# Reshaping a nanobody's loops against PaaJ

The target is the bacterial phenylacetate-CoA oxygenase subunit PaaJ: MQNGSVDQVWDILNQVPDPEIPVISIVELGVVRDVKFINDCCIISITPTYSGCPAIKTFEDDIKTSLIKNKITNFKINKVYAPAWTTDWMNKETKEKLKNYGISPPSKQVVCPQCNSKNTNMISEFGATACKSMHKCLDCLEPFEHFKCI

The starting binder is a 124-residue nanobody: QVQLQESGGGLVQAGDSLRLSCAASGRISSSLYMGWFRQAPGKEREFVAGIMWRNGNTHYADFVKGRFTISRDNVKNTVYLQMNSLKPEDTAVYYCAAKESSLGYLNPEEYAYWGQGTQVTVSS

Co-folded model of the target and the binder:
Amino acid sequence: MQNGSVDQVWDILNQVPDPEIPVISIVELGVVRDVKFINDCCIISITPTYSGCPAIKTFEDDIKTSLIKNKITNFKINKVYAPAWTTDWMNKETKEKLKNYGISPPSKQVVCPQCNSKNTNMISEFGATACKSMHKCLDCLEPFEHFKCI
Amino acid sequence: QVQLQESGGGLVQAGDSLRLSCAASGRISSSLYMGWFRQAPGKEREFVAGIMWRNGNTHYADFVKGRFTISRDNVKNTVYLQMNSLKPEDTAVYYCAAKESSLGYLNPEEYAYWGQGTQVTVSS
């Protein structure tokens, strides 16, 4: 059993990808809120990206799998709901990863991830998930998803 | 035990920029969360911005988004608050604070360490 340090656990969690957008980690997404040790038990606090989000169970399972693979077996995963998750918790580098993956990152102005055009049109308020909307670039004609600001 | 010292406050005109610094000394762990609060006369301290030491993740109050930027310098153990497009309502004493977790970062009662504060005054 790895007795673990907080830094080791953060590093492990930063290798756990978001199940929908694998180029970013659950740490980069801002889902992991805290890591601490209490009596040799690692306490990991996570937050859902929206109320009723089905991905929260997947985050839990993926965290468990990754911790066990790294020989950390004494842990507990808590869910925290306040303050609510916001896209503002993603930093500039994370938003660039989204753009390079083909997803328009959260911003007040929707920008085409392929050509950086602001000349876009919404096709649907909902993309593959409730957190995204579907758009079309009117300059390069590419459809794309936009990660909505929350 | 962490000690915090703010600097960079002063008198500026509306629309100006100002950069606050918070130098941290003592035992600085990677779990440290550093925040800026402000307090106008007769008002409660309110969260402005914060940053996690370990990964640089940031949080901002709604009233300062787009105008203020928090950053850190790992070599100098210093956190900066860049304040642009200042308004008279930004007038307050600005405090640097620290705690060992980002949980509850909005609540000043959860911060264990505080600086003495630096006055920012924005004239109309």

The site on PaaJ includes helical residues such as Asp7, Trp10, Asp11, Val27 and Trp89, strand residues such as Arg33, Asp34 and Val80, and Asn91 in a loop. Numbering runs sequentially along each chain, without an antibody scheme.

All structures and binding outcomes here are computed, not measured. Each design is compared with the best so far, called the working design. We begin with the starting nanobody, which has no reliable modelled position on PaaJ.

## Serines in CDR1 and CDR3

What does S30A/S31N/S101G do? The design is expected to be a weaker binder. It removes two hydroxyls from CDR1, adds an amide there and strips a side chain from CDR3. With no dependable placement before or after, contacts cannot explain the loss.

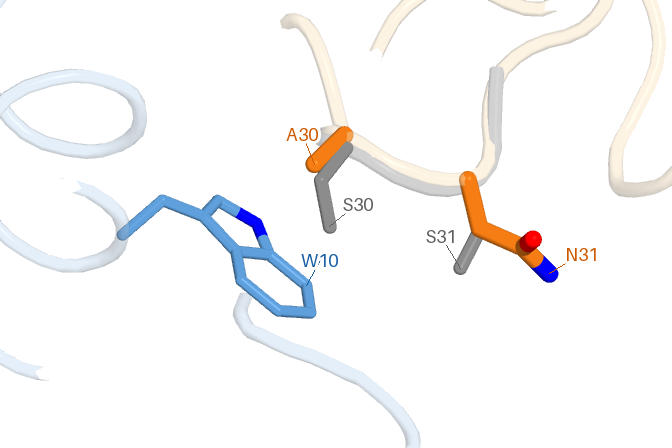
S30A/S31N near the target's Trp10, with old side chains in gray, new ones in orange and target residues in blue. Each close-up shows one of several predicted models, with close polar atoms joined by dashes; the discussion ignores those that don't recur across predictions.

How does S101G fare alone? It too is expected to give a weaker binder. Glycine allows CDR3 more backbone freedom, but the nanobody remains unsettled on the target.

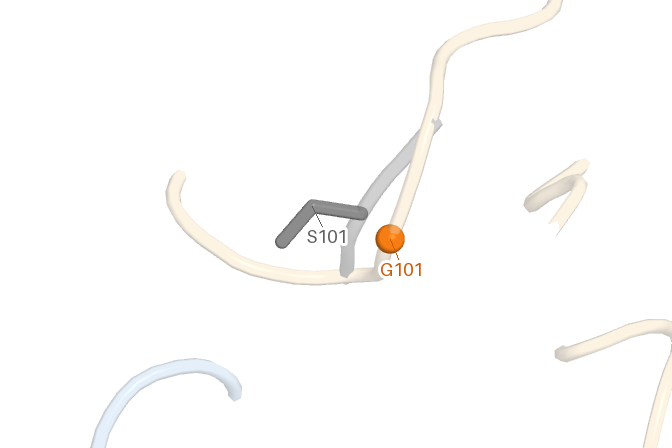
S101G, with no target residue close enough to draw.

And S30A alone? Again, a weaker binder is expected. Trading this CDR1 hydroxyl for a hydrogen does not establish a convincing interface.

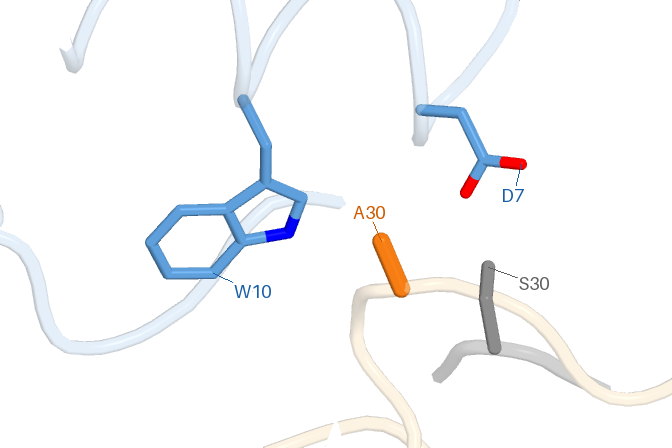
S30A with the target's Asp7 and Trp10.

## Charge and bulk in CDR2 and CDR3

What about R54Q/S102E/L103H? This combination is expected to bind more weakly. CDR2 loses a positive charge, while CDR3 gains a negative one and swaps leucine for a polar ring. No trustworthy contacts tell us which change matters.

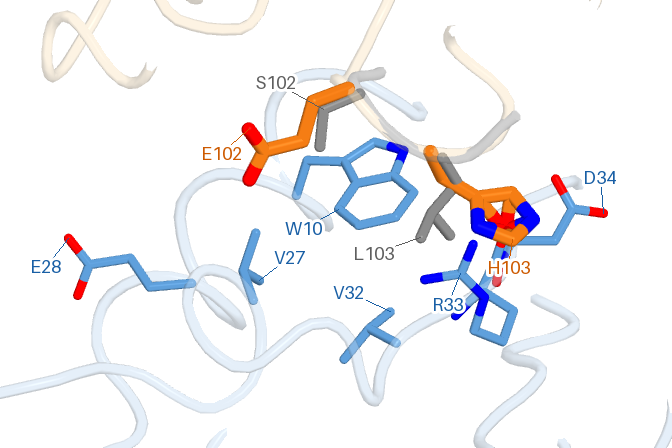
S102E/L103H near the target's Trp10, Val27, Arg33 and Asp34.

How does T58I/H59L/L103Y compare? We expect a weaker binder. Two polar CDR2 residues turn hydrophobic and CDR3 gains an aromatic ring, yet the binding position stays uncertain.

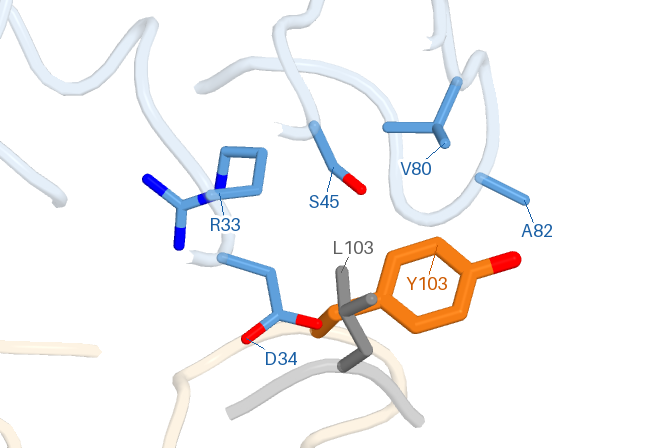
L103Y with the target's Arg33, Asp34, Ser45 and Val80.

What happens with S101D/L103R/L106D? Binding is expected to weaken. Three charges enter CDR3, two in place of leucines. Burying charges without partners is costly, though the model is too uncertain to show whether that happens here.

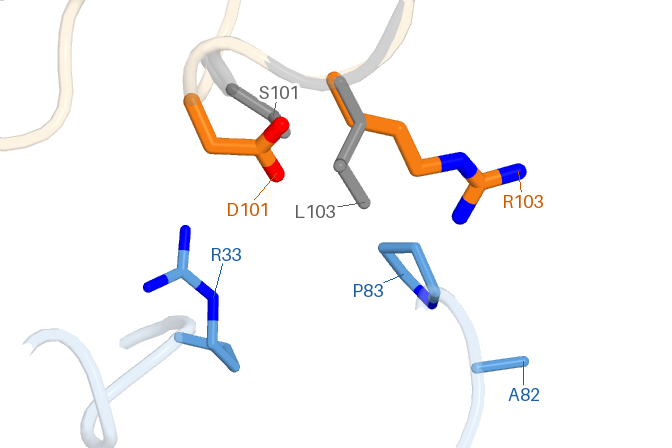
S101D/L103R near the target's Arg33, Ala82 and Pro83.

## Side chains across the three loops

What follows from N57G? The expected result is a weaker binder. CDR2 gives up an amide that can both donate and accept hydrogen bonds, and the nanobody still has no clear placement.

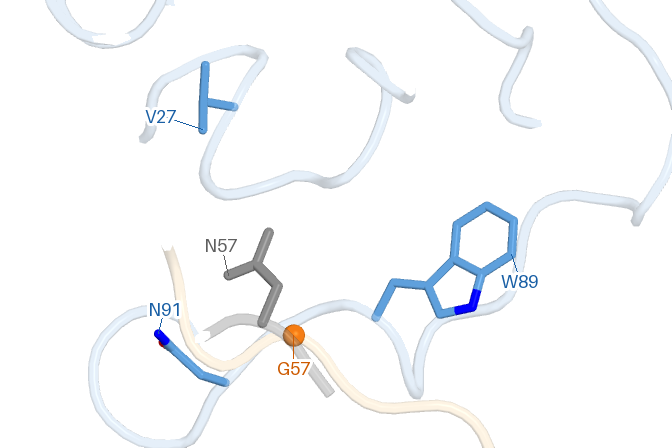
N57G with the target's Val27, Trp89 and Asn91.

How does R54W do? It is expected to make a weaker binder. Replacing this CDR2 arginine with a large aromatic ring is not enough to define an interface.

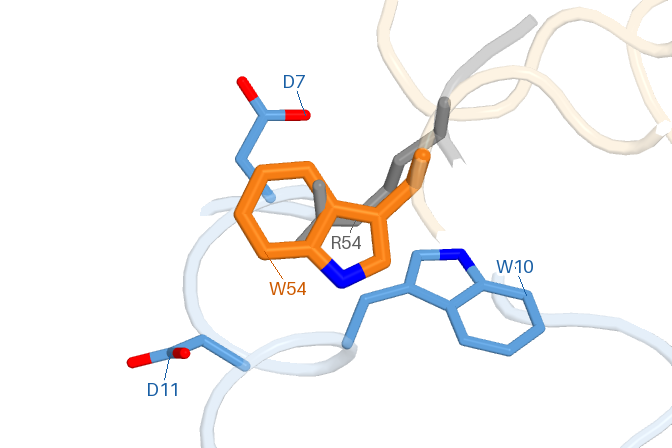
R54W with the target's Asp7, Trp10 and Asp11.

What does L103K bring? Weaker binding is expected. A flexible, charged side chain replaces a hydrophobic one in CDR3, with no reliable contacts to interpret.

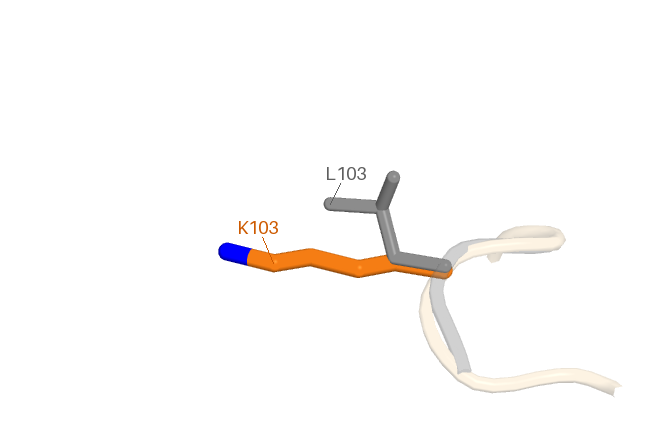
L103K, with no target residue close enough to draw.

And Y105V, further along CDR3? This design is also expected to be weaker. Valine lacks tyrosine's ring and hydroxyl, but the uncertain placement leaves the cause open. Nothing has been kept so far.

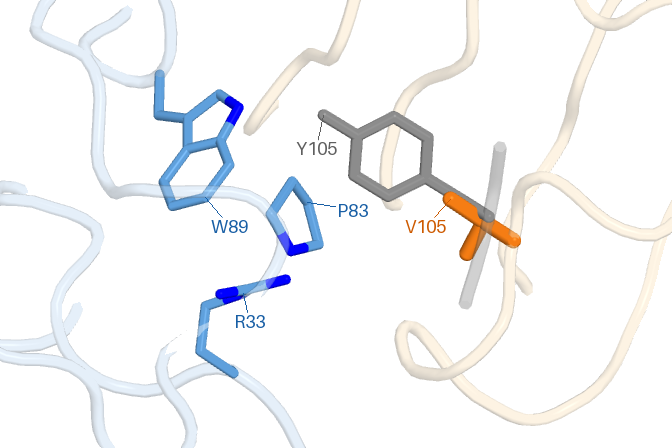
Y105V with the target's Arg33, Pro83 and Trp89.

What does S30A/S31N/R54Y do? It is expected to be a much stronger binder, and it becomes the working design. The nanobody now has a well-defined position. Its Ala30 rests against the target's Asp7 and Trp10, with a backbone hydrogen bond to Asp7. Its Asn31 touches the target's Val6 and hydrogen-bonds to Trp10 and the backbone of Val35.

In CDR2, Tyr54 lies against the target's Trp10, Asn14 and Val27 and hydrogen-bonds to Asp11. Tyrosine plausibly suits this mixed surface, offering a ring for the hydrophobic part and a hydroxyl for the acid. Still, the credit belongs to the trio: neither S31N nor R54Y is tested alone, and S30A alone is expected to weaken the starting design.

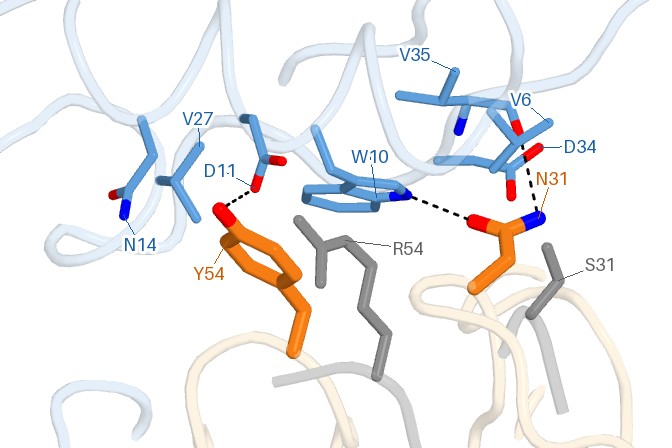
S31N/R54Y with the target's Val6, Trp10, Asp11, Asn14, Val27, Asp34 and Val35.

## The CDR2 flank and CDR3

Where does N55H/T58W/L103Q lead? The design is expected to be a far weaker binder, and its placement becomes uncertain. In the working design, Asn55 sits against the target's Val27 and hydrogen-bonds to its backbone, while its own backbone bonds to the target's Asn91. The binder's Thr58 only grazes the target's Asp88 and Trp89, and its Leu103 lies against the target's Asp34 and Val80. The larger rings may crowd CDR2, or glutamine may suit Val80 poorly, but these effects cannot be separated.

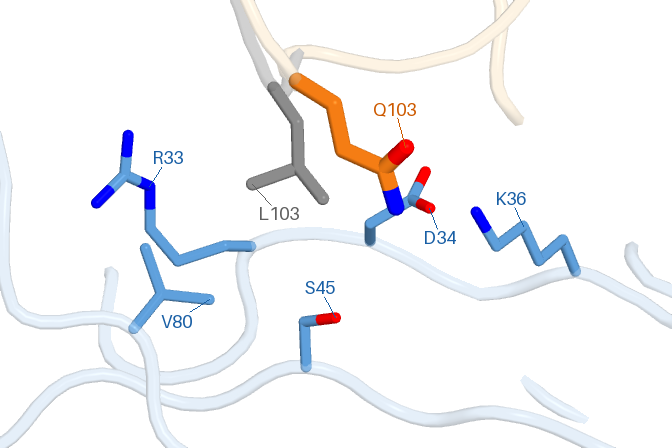
L103Q near the target's Arg33, Asp34, Ser45 and Val80.

What about T58M by itself? It is expected to bind about as well, and it is not kept. Methionine settles against the target's Asn91, replacing threonine's faint contacts with Asp88 and Trp89. Meanwhile, the binder's Asn57 loses a hydrogen bond to the target's Trp89 backbone, so gain and loss may cancel.

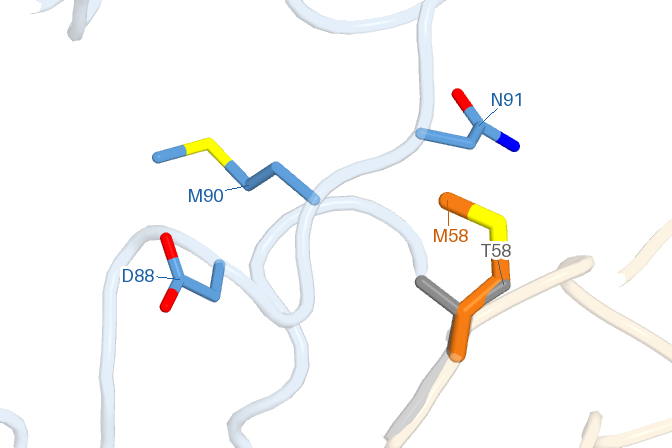
T58M with the target's Asp88, Met90 and Asn91.

What does reversing a CDR3 charge with E100K do? A much weaker binder is expected, with no dependable placement. The binder's Glu100 only brushes the target's Asp34, too little contact to explain the drop. Glutamate may help shape the loop, or lysine may be unwelcome near the target's Arg33.

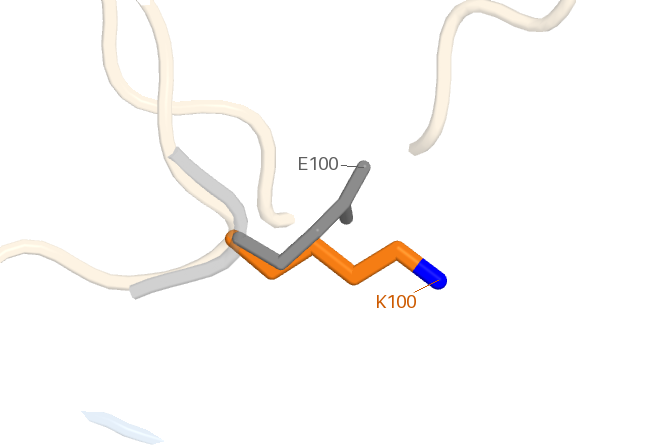
E100K, with no target residue close enough to draw.

## In and around the contact surface

How does Y33F in CDR1 fare? It is expected to be a stronger binder and joins the working design. Neither ring makes a consistent contact with PaaJ, so the interface offers no direct explanation. Removing the hydroxyl may improve packing within the nanobody.

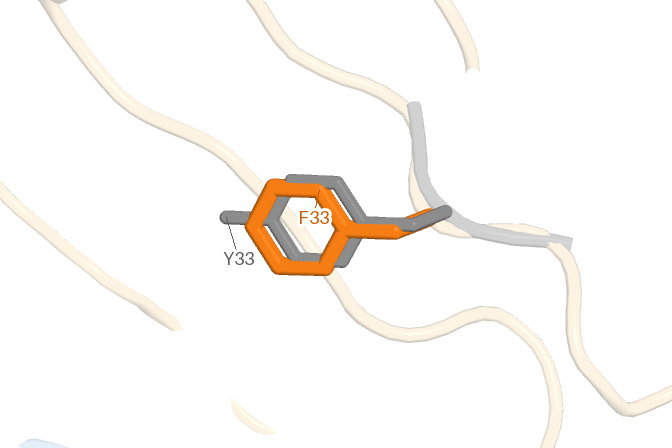
Y33F, with no target residue close enough to draw.

What comes of Y54S/G56R/S102G? This design is expected to be a far weaker binder, and the nanobody shifts on PaaJ. Tyr54 had covered the target's Trp10, Asp11, Asn14 and Val27 and hydrogen-bonded to Asp11, whereas serine only skims the target's Val23. Gly56 had grazed the target's Asn91, and arginine finds no lasting partner. Ser102 had hydrogen-bonded to the target's Arg33 backbone, while glycine merely brushes the target's Gln15 and Ser66.

Other contacts vanish too: the binder's Ala30 leaves the target's Trp10, and its Asn55 and His59 lose hydrogen bonds to the target's Val27 backbone and Trp89. Losing the tyrosine ring is a plausible cause, though no change is isolated.

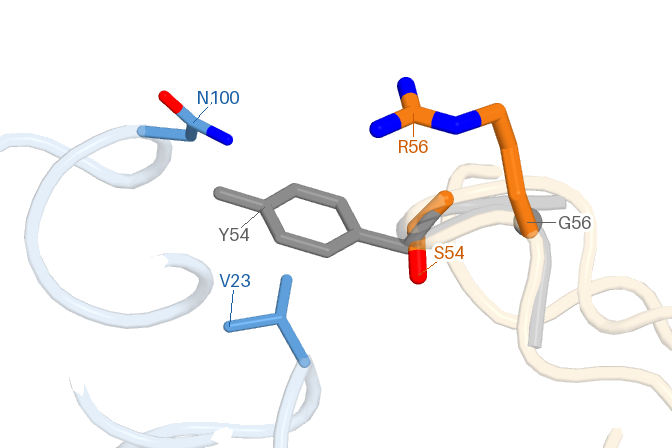
Y54S/G56R near the target's Val23 and Asn100.

What does S101G do in the present working design? Here it is expected to give a stronger binder, and it is kept. Serine's hydrogen bond to the target's Asp34 disappears, and glycine only lightly touches Arg33 and Asp34. However, the binder's Ser102 gains backbone hydrogen bonds with the target's Arg33, one of them backbone to backbone, and its Asn31 now packs against the target's Trp10.

Glycine may let CDR3 adopt a better-fitting shape. Since the same change is expected to weaken the starting nanobody, that freedom seems useful only once other contacts hold the binder in place.

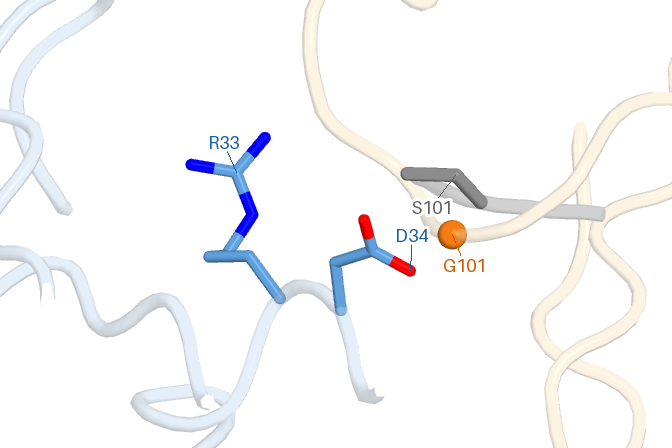
S101G with the target's Arg33 and Asp34.

## What PaaJ wants from a binder

The best design carries S30A/S31N/Y33F/R54Y/S101G and is expected to be a much stronger binder than the start, with a confidently modelled interface: QVQLQESGGGLVQAGDSLRLSCAASGRISANLFMGWFRQAPGKEREFVAGIMWYNGNTHYADFVKGRFTISRDNVKNTVYLQMNSLKPEDTAVYYCAAKEGSLGYLNPEEYAYWGQGTQVTVSS

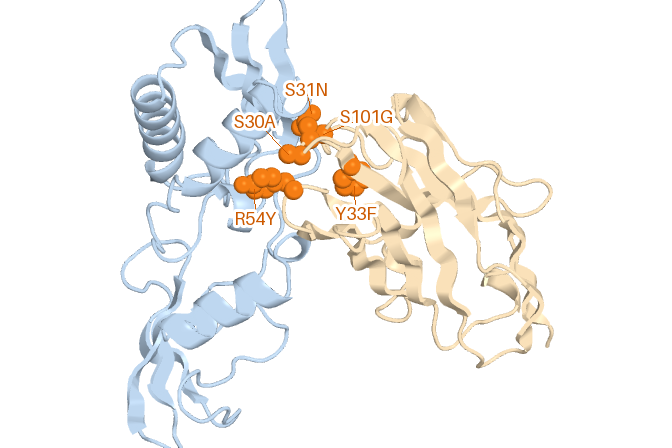
The final complex, with PaaJ in pale blue, the nanobody in pale orange and changed side chains as orange spheres.

The predictions favor surrounding the target's Trp10 with the binder's Ala30, Asn31, Met52 and Tyr54. The favored set has a small side chain at 30, an amide at 31 that hydrogen-bonds to the target's Trp10, Asp34 and Val35 backbone, and a hydroxyl-bearing ring at 54 that reaches the target's Asp11. Alongside, the binder's polar Asn55, Asn57 and His59 hydrogen-bond to the target's Asn91, Val27 backbone and Trp89, respectively.

In CDR3, the predictions favor glycine at 101 once the rest is anchored, serine at 102 to hydrogen-bond with the target's Arg33, and hydrophobic leucine at 103 against the target's Arg33, Asp34, Ser45 and Val80. Away from direct contact, they prefer phenylalanine at binder position 33.

They argue against lysine at binder position 100 and against combinations that shrink Tyr54 and Ser102 or put bulky rings at 55 and 58. Every design replacing Leu103 is expected to be weaker, although only lysine is tested alone, and only in the starting nanobody.